# Designing an antibody Fv against a thioredoxin domain-containing protein

The starting design is an antibody Fv that sits on its target, a thioredoxin domain-containing protein from Candida/Metschnikowiaceae, almost entirely through its heavy chain. All structures and binding changes described here are computational predictions, not observations.

Starting design: VH: QVQLQESGPGLVKPSETLSLTCTVSGGSIEFSPYEWGWIRQPPGKGLEWIGSIDFFGTTNYNPSLKSRVTISVDTSKNQFSLKMNSMTAADTAVYYCARLPPATIFILPRSKYRLRSYWGQGTLVTVSS VL: QSALTQPPSVSGAPGQRVAISCTGSSANIGAGYYVHWYQQLPRTAPKLLIYGNNRRASGVPDRFSGSQSGTSASLVITGLQPEDEADYFCQSVDDSQNARVFGTGTKVTVL

Target: MVVESFDTYEEFEKILKKLEEKPLFVFFLGIGCGPCDTVAPYYDKYSDEYELDFYKTKRPMNKEKNDIFKNQTPHIKAFPTFVFFRYGIEFGRVLGDSPEQLKQWIELSIRFKDD

Binder residues carry HC (heavy chain) or LC (light chain), and residues without a prefix belong to the target. Numbering runs sequentially along each chain.

CDR-H3 lies along the target's G88–F91 stretch, where HC F106 and HC L108 form backbone hydrogen bonds with E90 and G88. CDR-H1 and CDR-H2 cover F91, F112 and the helix bearing W105 and L108. Salt bridges join HC R99 to D115 and LC D95 to K77. Each step alters the template, meaning the best design so far.

1. HC P33 rests on F91, L108 and F112, HC Y118 hydrogen-bonds to D115, and LC D95 pairs with K77. Does HC P33R + HC Y118M + LC D95G hurt binding? Yes, it is predicted to hurt. HC R33 keeps only F91, and the other two positions lose steady contact. Putting a charge on a hydrophobic patch while removing two polar links probably explains the decline, though the costs cannot be separated.

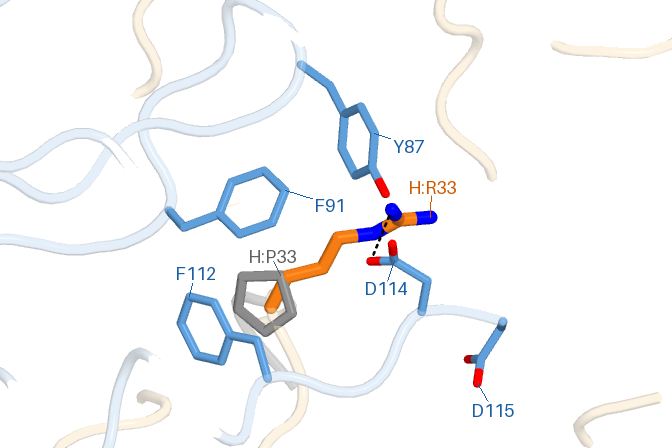
HC P33R near Y87, F91, F112, D114 and D115, with the old binder laid onto the new pose, the old side chain gray, the new one orange and target residues blue. Throughout, dashed lines are the polar contacts of just the one model drawn; the text goes by what most predictions agree on, which may be fewer bonds.

2. HC P33 and HC P102 share F91, while HC R110 grazes K17 and E20. If we introduce HC P33F + HC P102W + HC R110E, should we expect improvement? No, expect no meaningful difference. HC F33 spreads over a wider patch, including F84 and W105, and HC W102 adds I89. HC E110 forms a salt bridge with K17 but lies near E13. That repulsion, and HC F106 losing its packing against T73 and E90, may offset the gains.

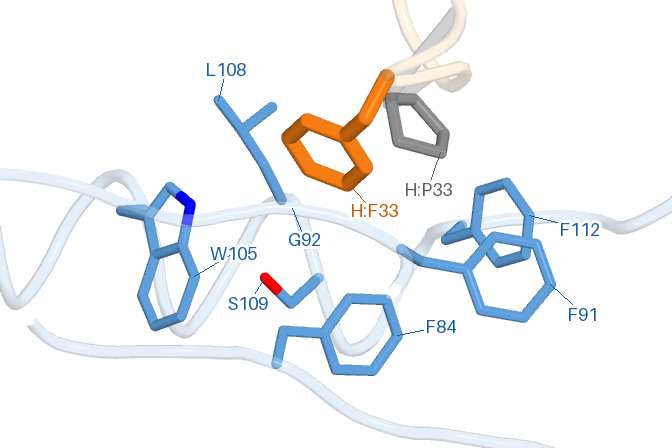
HC P33F among F84, F91, W105, L108 and F112.

3. HC F56 lies against V94, Q101, Q104 and W105, while HC L115 brushes I89 and HC R116 brushes D115. Suppose HC F56Y + HC L115F + HC R116I were present: would this be a poorer binder? Yes, a far poorer one is predicted. The variant cannot be placed reliably on the target, so there are no contacts to explain the loss.

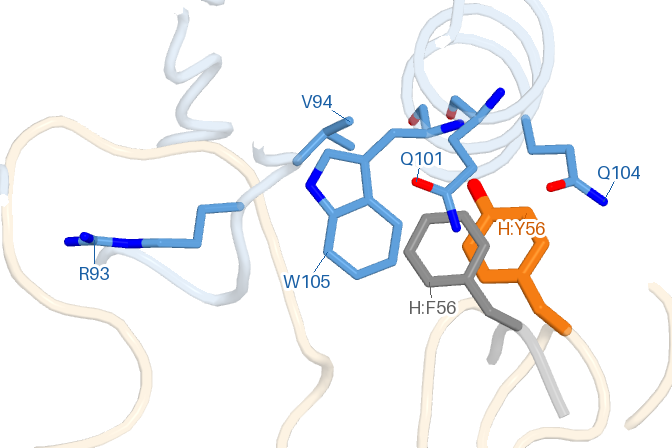
HC F56Y near V94, Q101, Q104 and W105, with the variant laid onto the template's pose.

4. HC F55 touches Q104, W105 and L108, HC I105 touches I89, and HC F106 meets T73, P74 and E90. Does HC F55E + HC I105H + HC F106Y strengthen the hold on the target? Yes, predicted binding strengthens, and this becomes the template. HC H105 trades I89 for H75, E90 and R93, adding a backbone hydrogen bond to E90. HC Y106 keeps the backbone pairing and reaches F85, while HC E55 only skims L108. Histidine plausibly suits these polar neighbours better than isoleucine does, but no single change is isolated.

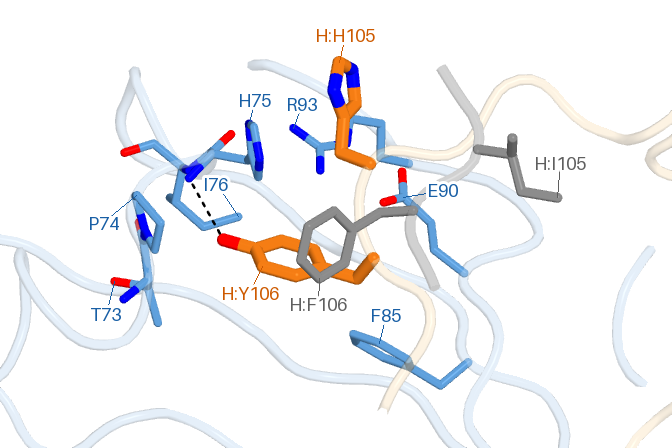
HC I105H + HC F106Y with T73, P74, H75, F85, E90 and R93.

5. HC F31 now contacts L108 and R111, HC F56 contacts Q104 and L108, and HC S117 has no steady partner. Does HC F31Y + HC F56L + HC S117A weaken or strengthen binding? Neither: predicted binding is steady, and the template stays. HC Y31 keeps both partners, HC L56 keeps L108, and HC A117 remains free. These fairly conservative changes seem to preserve enough of the packing.

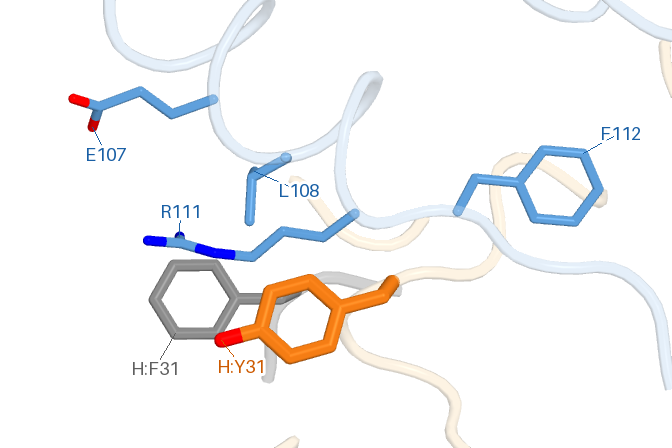
HC F31Y beside E107, L108, R111 and F112.

6. HC Y106 touches T73 and F85 and bonds to E90, HC S111 bonds to the Y87 backbone, and framework residue LC Y51 grazes I89. How does HC Y106E + HC S111I + LC Y51W rate? Very harmful, by prediction. HC E106 retains only a glancing contact with H75, and neighbouring HC H105 loses E90 and R93. HC I111 meets E20, Y87 and G88 without the hydrogen bond, and LC W51 settles on I89. A likely contributor is placing a carboxylate near hydrophobic F85 and acidic E90.

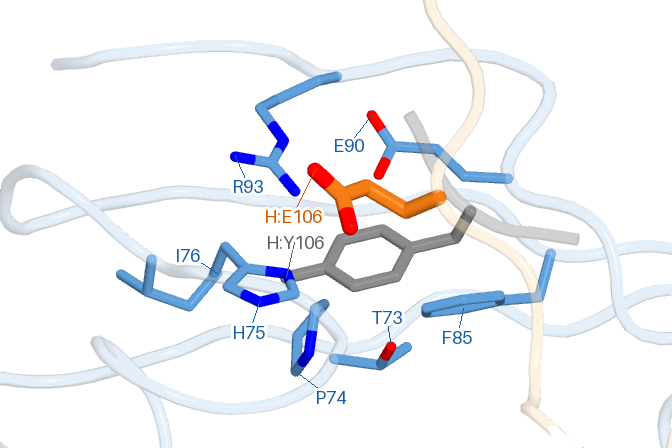
HC Y106E with T73, P74, H75, F85, E90 and R93.

7. HC Y34 leans on F112 and HC R116 on D115. Does HC Y34F + HC R116Y hurt binding? Yes, predicted binding suffers greatly. HC F34 touches F91 and F112, and HC Y116 still meets D115, so local packing hardly explains the drop. Removing a hydroxyl and a positive charge near the target's acidic tail may matter, as may HC H105 losing R93 and its backbone bond to E90.

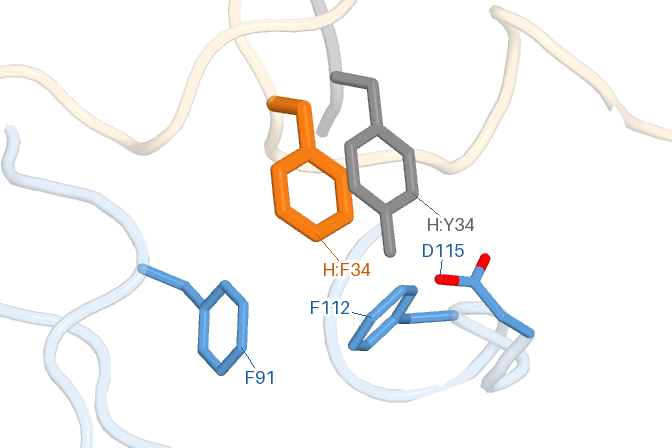
HC Y34F near F91, F112 and D115.

8. HC F31 lies on L108 and R111, and HC H105 engages H75, E90 and R93. If we introduce HC F31Y + HC H105I, should the binder improve? No, expect a decline. HC Y31 keeps only R111, while HC I105 returns to I89 and gives up the bond to E90. Since HC F31Y is tolerated alongside other changes in step 5, losing the histidine is the likelier cause.

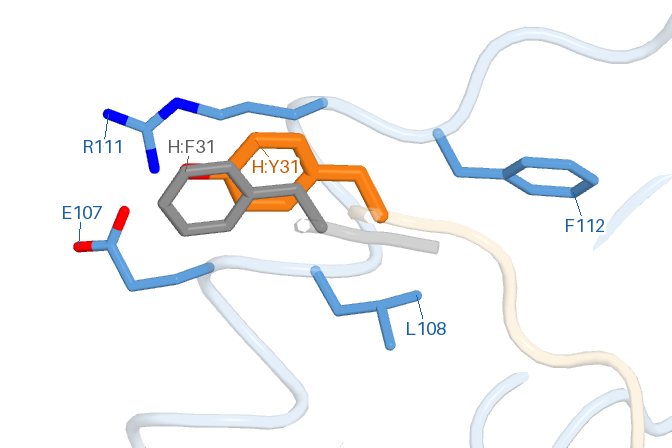
HC F31Y with E107, L108, R111 and F112.

9. HC F31 covers L108 and R111, and HC R99 pairs with D115. Suppose HC F31Q + HC R99Y were present: would the binder be poorer? Yes, it is modelled as much poorer. HC Q31 shifts to F112 and HC Y99 finds no lasting partner. HC Y34, HC P102 and HC R116 also lose packing. Removing both the salt bridge and the ring against the helix probably loosens this whole side of the interface.

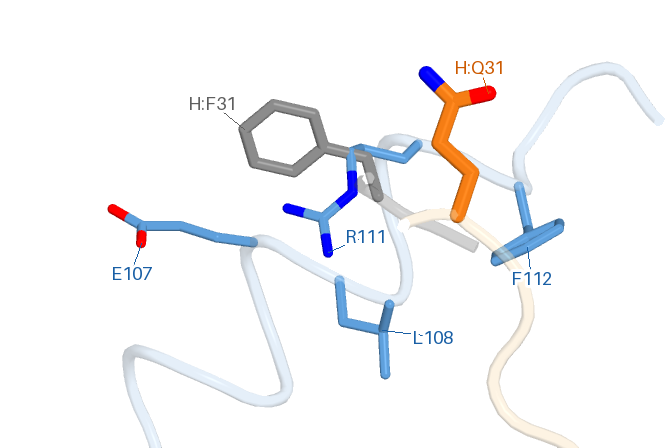
HC F31Q beside E107, L108, R111 and F112.

10. HC P102 sits on F91, HC T104 bonds to the E90 backbone, and HC R110 skims K17 and E20. Does HC P102Y + HC T104N + HC R110Q strengthen the hold? No, computed binding gets far weaker. HC Y102 keeps F91 and HC Q110 bonds to E13, but HC N104 scarcely reaches E90, and HC H105 loses R93 and its backbone bond to E90. The rigid proline and branched threonine may help hold the loop in shape against the strand.

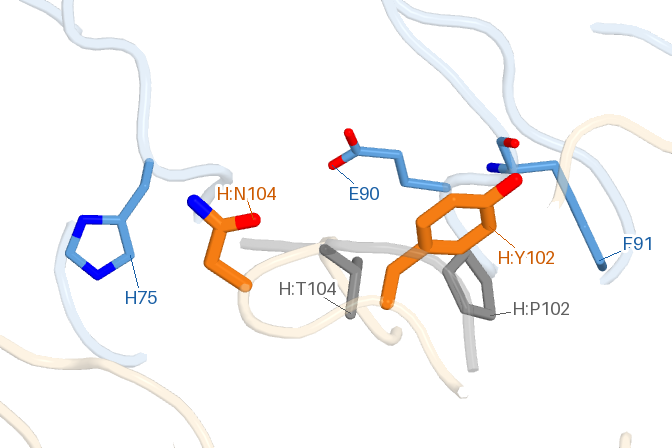
HC P102Y + HC T104N near H75, E90 and F91, with the old binder laid onto the new pose.

11. HC F56 touches Q104 and L108, and HC A103 lightly meets E90. Does HC F56L + HC A103F weaken or strengthen binding? It strengthens predicted binding, and the variant becomes the template. HC L56 merely brushes W105 and HC F103 brushes E90, so direct contacts explain little. Elsewhere, HC H105 gains P74, HC Y106 gains F12, and HC R116 bonds to the D115 backbone. The benefit may be indirect, through a better-seated CDR-H3.

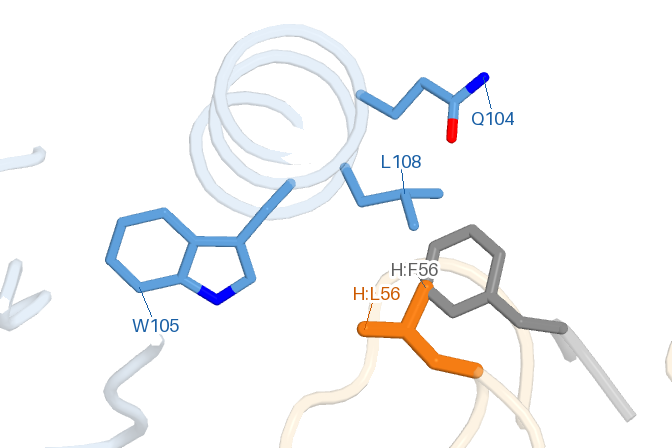
HC F56L beside Q104, W105 and L108.

12. HC F31 still rests on L108 and R111, while HC N60 and HC S117 have no stable contact. How should we rate HC F31Y + HC N60Y + HC S117A? Neutral, most likely, as modelled, so the template stays. HC Y31 keeps both partners and the other two remain unengaged, presumably offering the target nothing new.

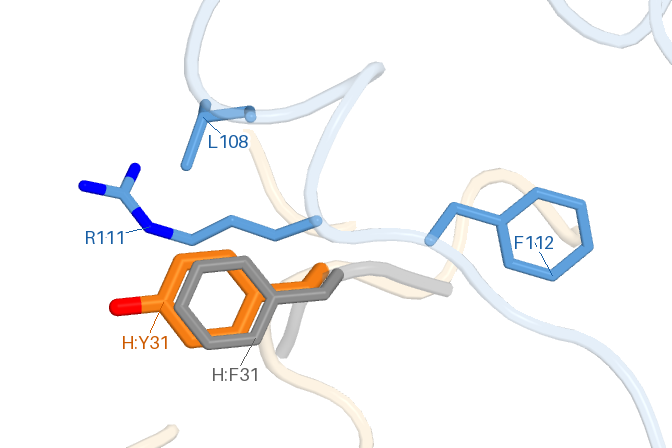
HC F31Y near L108, R111 and F112.

13. HC H105 meets P74, H75 and R93 and bonds to E90. HC Y106 nestles among Y9, F12, L16, P74 and F85, hydrogen-bonding to Y9. Does HC H105I + HC Y106F hurt binding? Yes, restoring these starting residues is predicted to hurt. HC I105 falls back to I89, and HC F106 touches T73 and F85, keeping its backbone bonds to E90. HC T104 loses its own bond to E90. The histidine and tyrosine matter as a pair, probably because their polar groups make bonds that hydrocarbon side chains cannot.

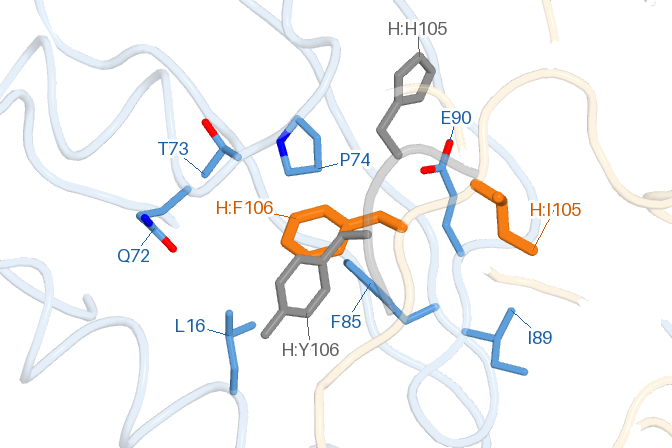
HC H105I + HC Y106F with L16, T73, P74, F85, I89 and E90.

14. HC F31 contacts L108 and R111, whereas HC P101 and LC Q97 lack steady partners. If we introduce HC F31Y + HC P101L + LC Q97L, should we expect improvement? No, expect a steep decline. HC L101 gains I89 and LC L97 stays free, but HC Y31 only grazes L108 and F112, and HC Y34, HC T104 and HC H105 each lose a contact. Given steps 5 and 12, loss of the proline's restraint on CDR-H3 is a more plausible cause than the tyrosine.

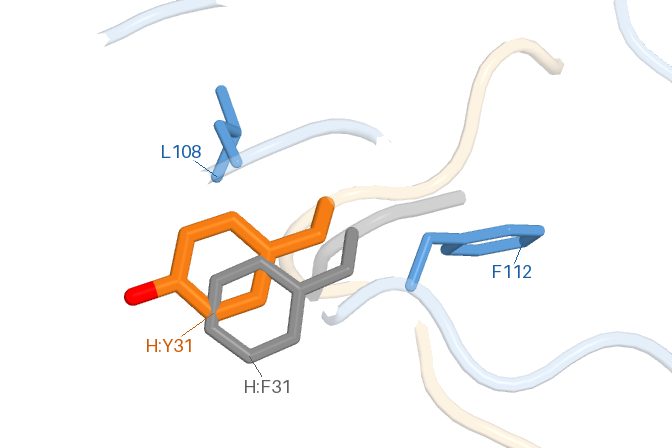
HC F31Y near L108 and F112, with the old binder laid onto the new pose.

The best design is the template from step 11, carrying HC F55E + HC F56L + HC A103F + HC I105H + HC F106Y. It is predicted to bind far better than the start, with a confidently modelled interface.

Final design: VH: QVQLQESGPGLVKPSETLSLTCTVSGGSIEFSPYEWGWIRQPPGKGLEWIGSIDELGTTNYNPSLKSRVTISVDTSKNQFSLKMNSMTAADTAVYYCARLPPFTHYILPRSKYRLRSYWGQGTLVTVSS VL: QSALTQPPSVSGAPGQRVAISCTGSSANIGAGYYVHWYQQLPRTAPKLLIYGNNRRASGVPDRFSGSQSGTSASLVITGLQPEDEADYFCQSVDDSQNARVFGTGTKVTVL

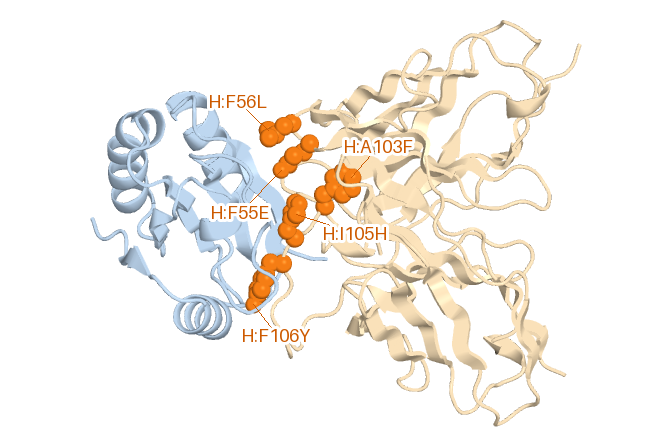
The final complex, with the target pale blue, the binder pale orange and side chains that differ from the start as orange spheres.

The predictions favor a CDR-H3 whose backbone pairs with G88 and E90. They prefer histidine at HC 105, among H75, E90 and R93, together with tyrosine at HC 106, whose ring fits near F12, L16 and F85 while it bonds to Y9. Small hydroxyl side chains at HC 104 and HC 111 bond to the target backbone. Hydrophobic cover comes from HC I107 and HC Y113 on I89, HC P33 and HC Y34 on F91 and F112, and an aromatic ring at HC 31 on L108 and R111. The acidic D114–D115 tail appears to suit arginines and tyrosines, namely HC R99, HC R116, HC Y34, HC Y113 and HC Y118, while K77 takes the acid LC D95.

Because the changes come in groups, the warnings are inferences. The predictions favor avoiding an acid at HC 106, isoleucine at HC 105, a charge at HC 33, and the loss of HC P101 or of the partners of D115. Extra bulk alone earns little, and designs tend to fare best when the hydrogen bonds around E90 stay intact.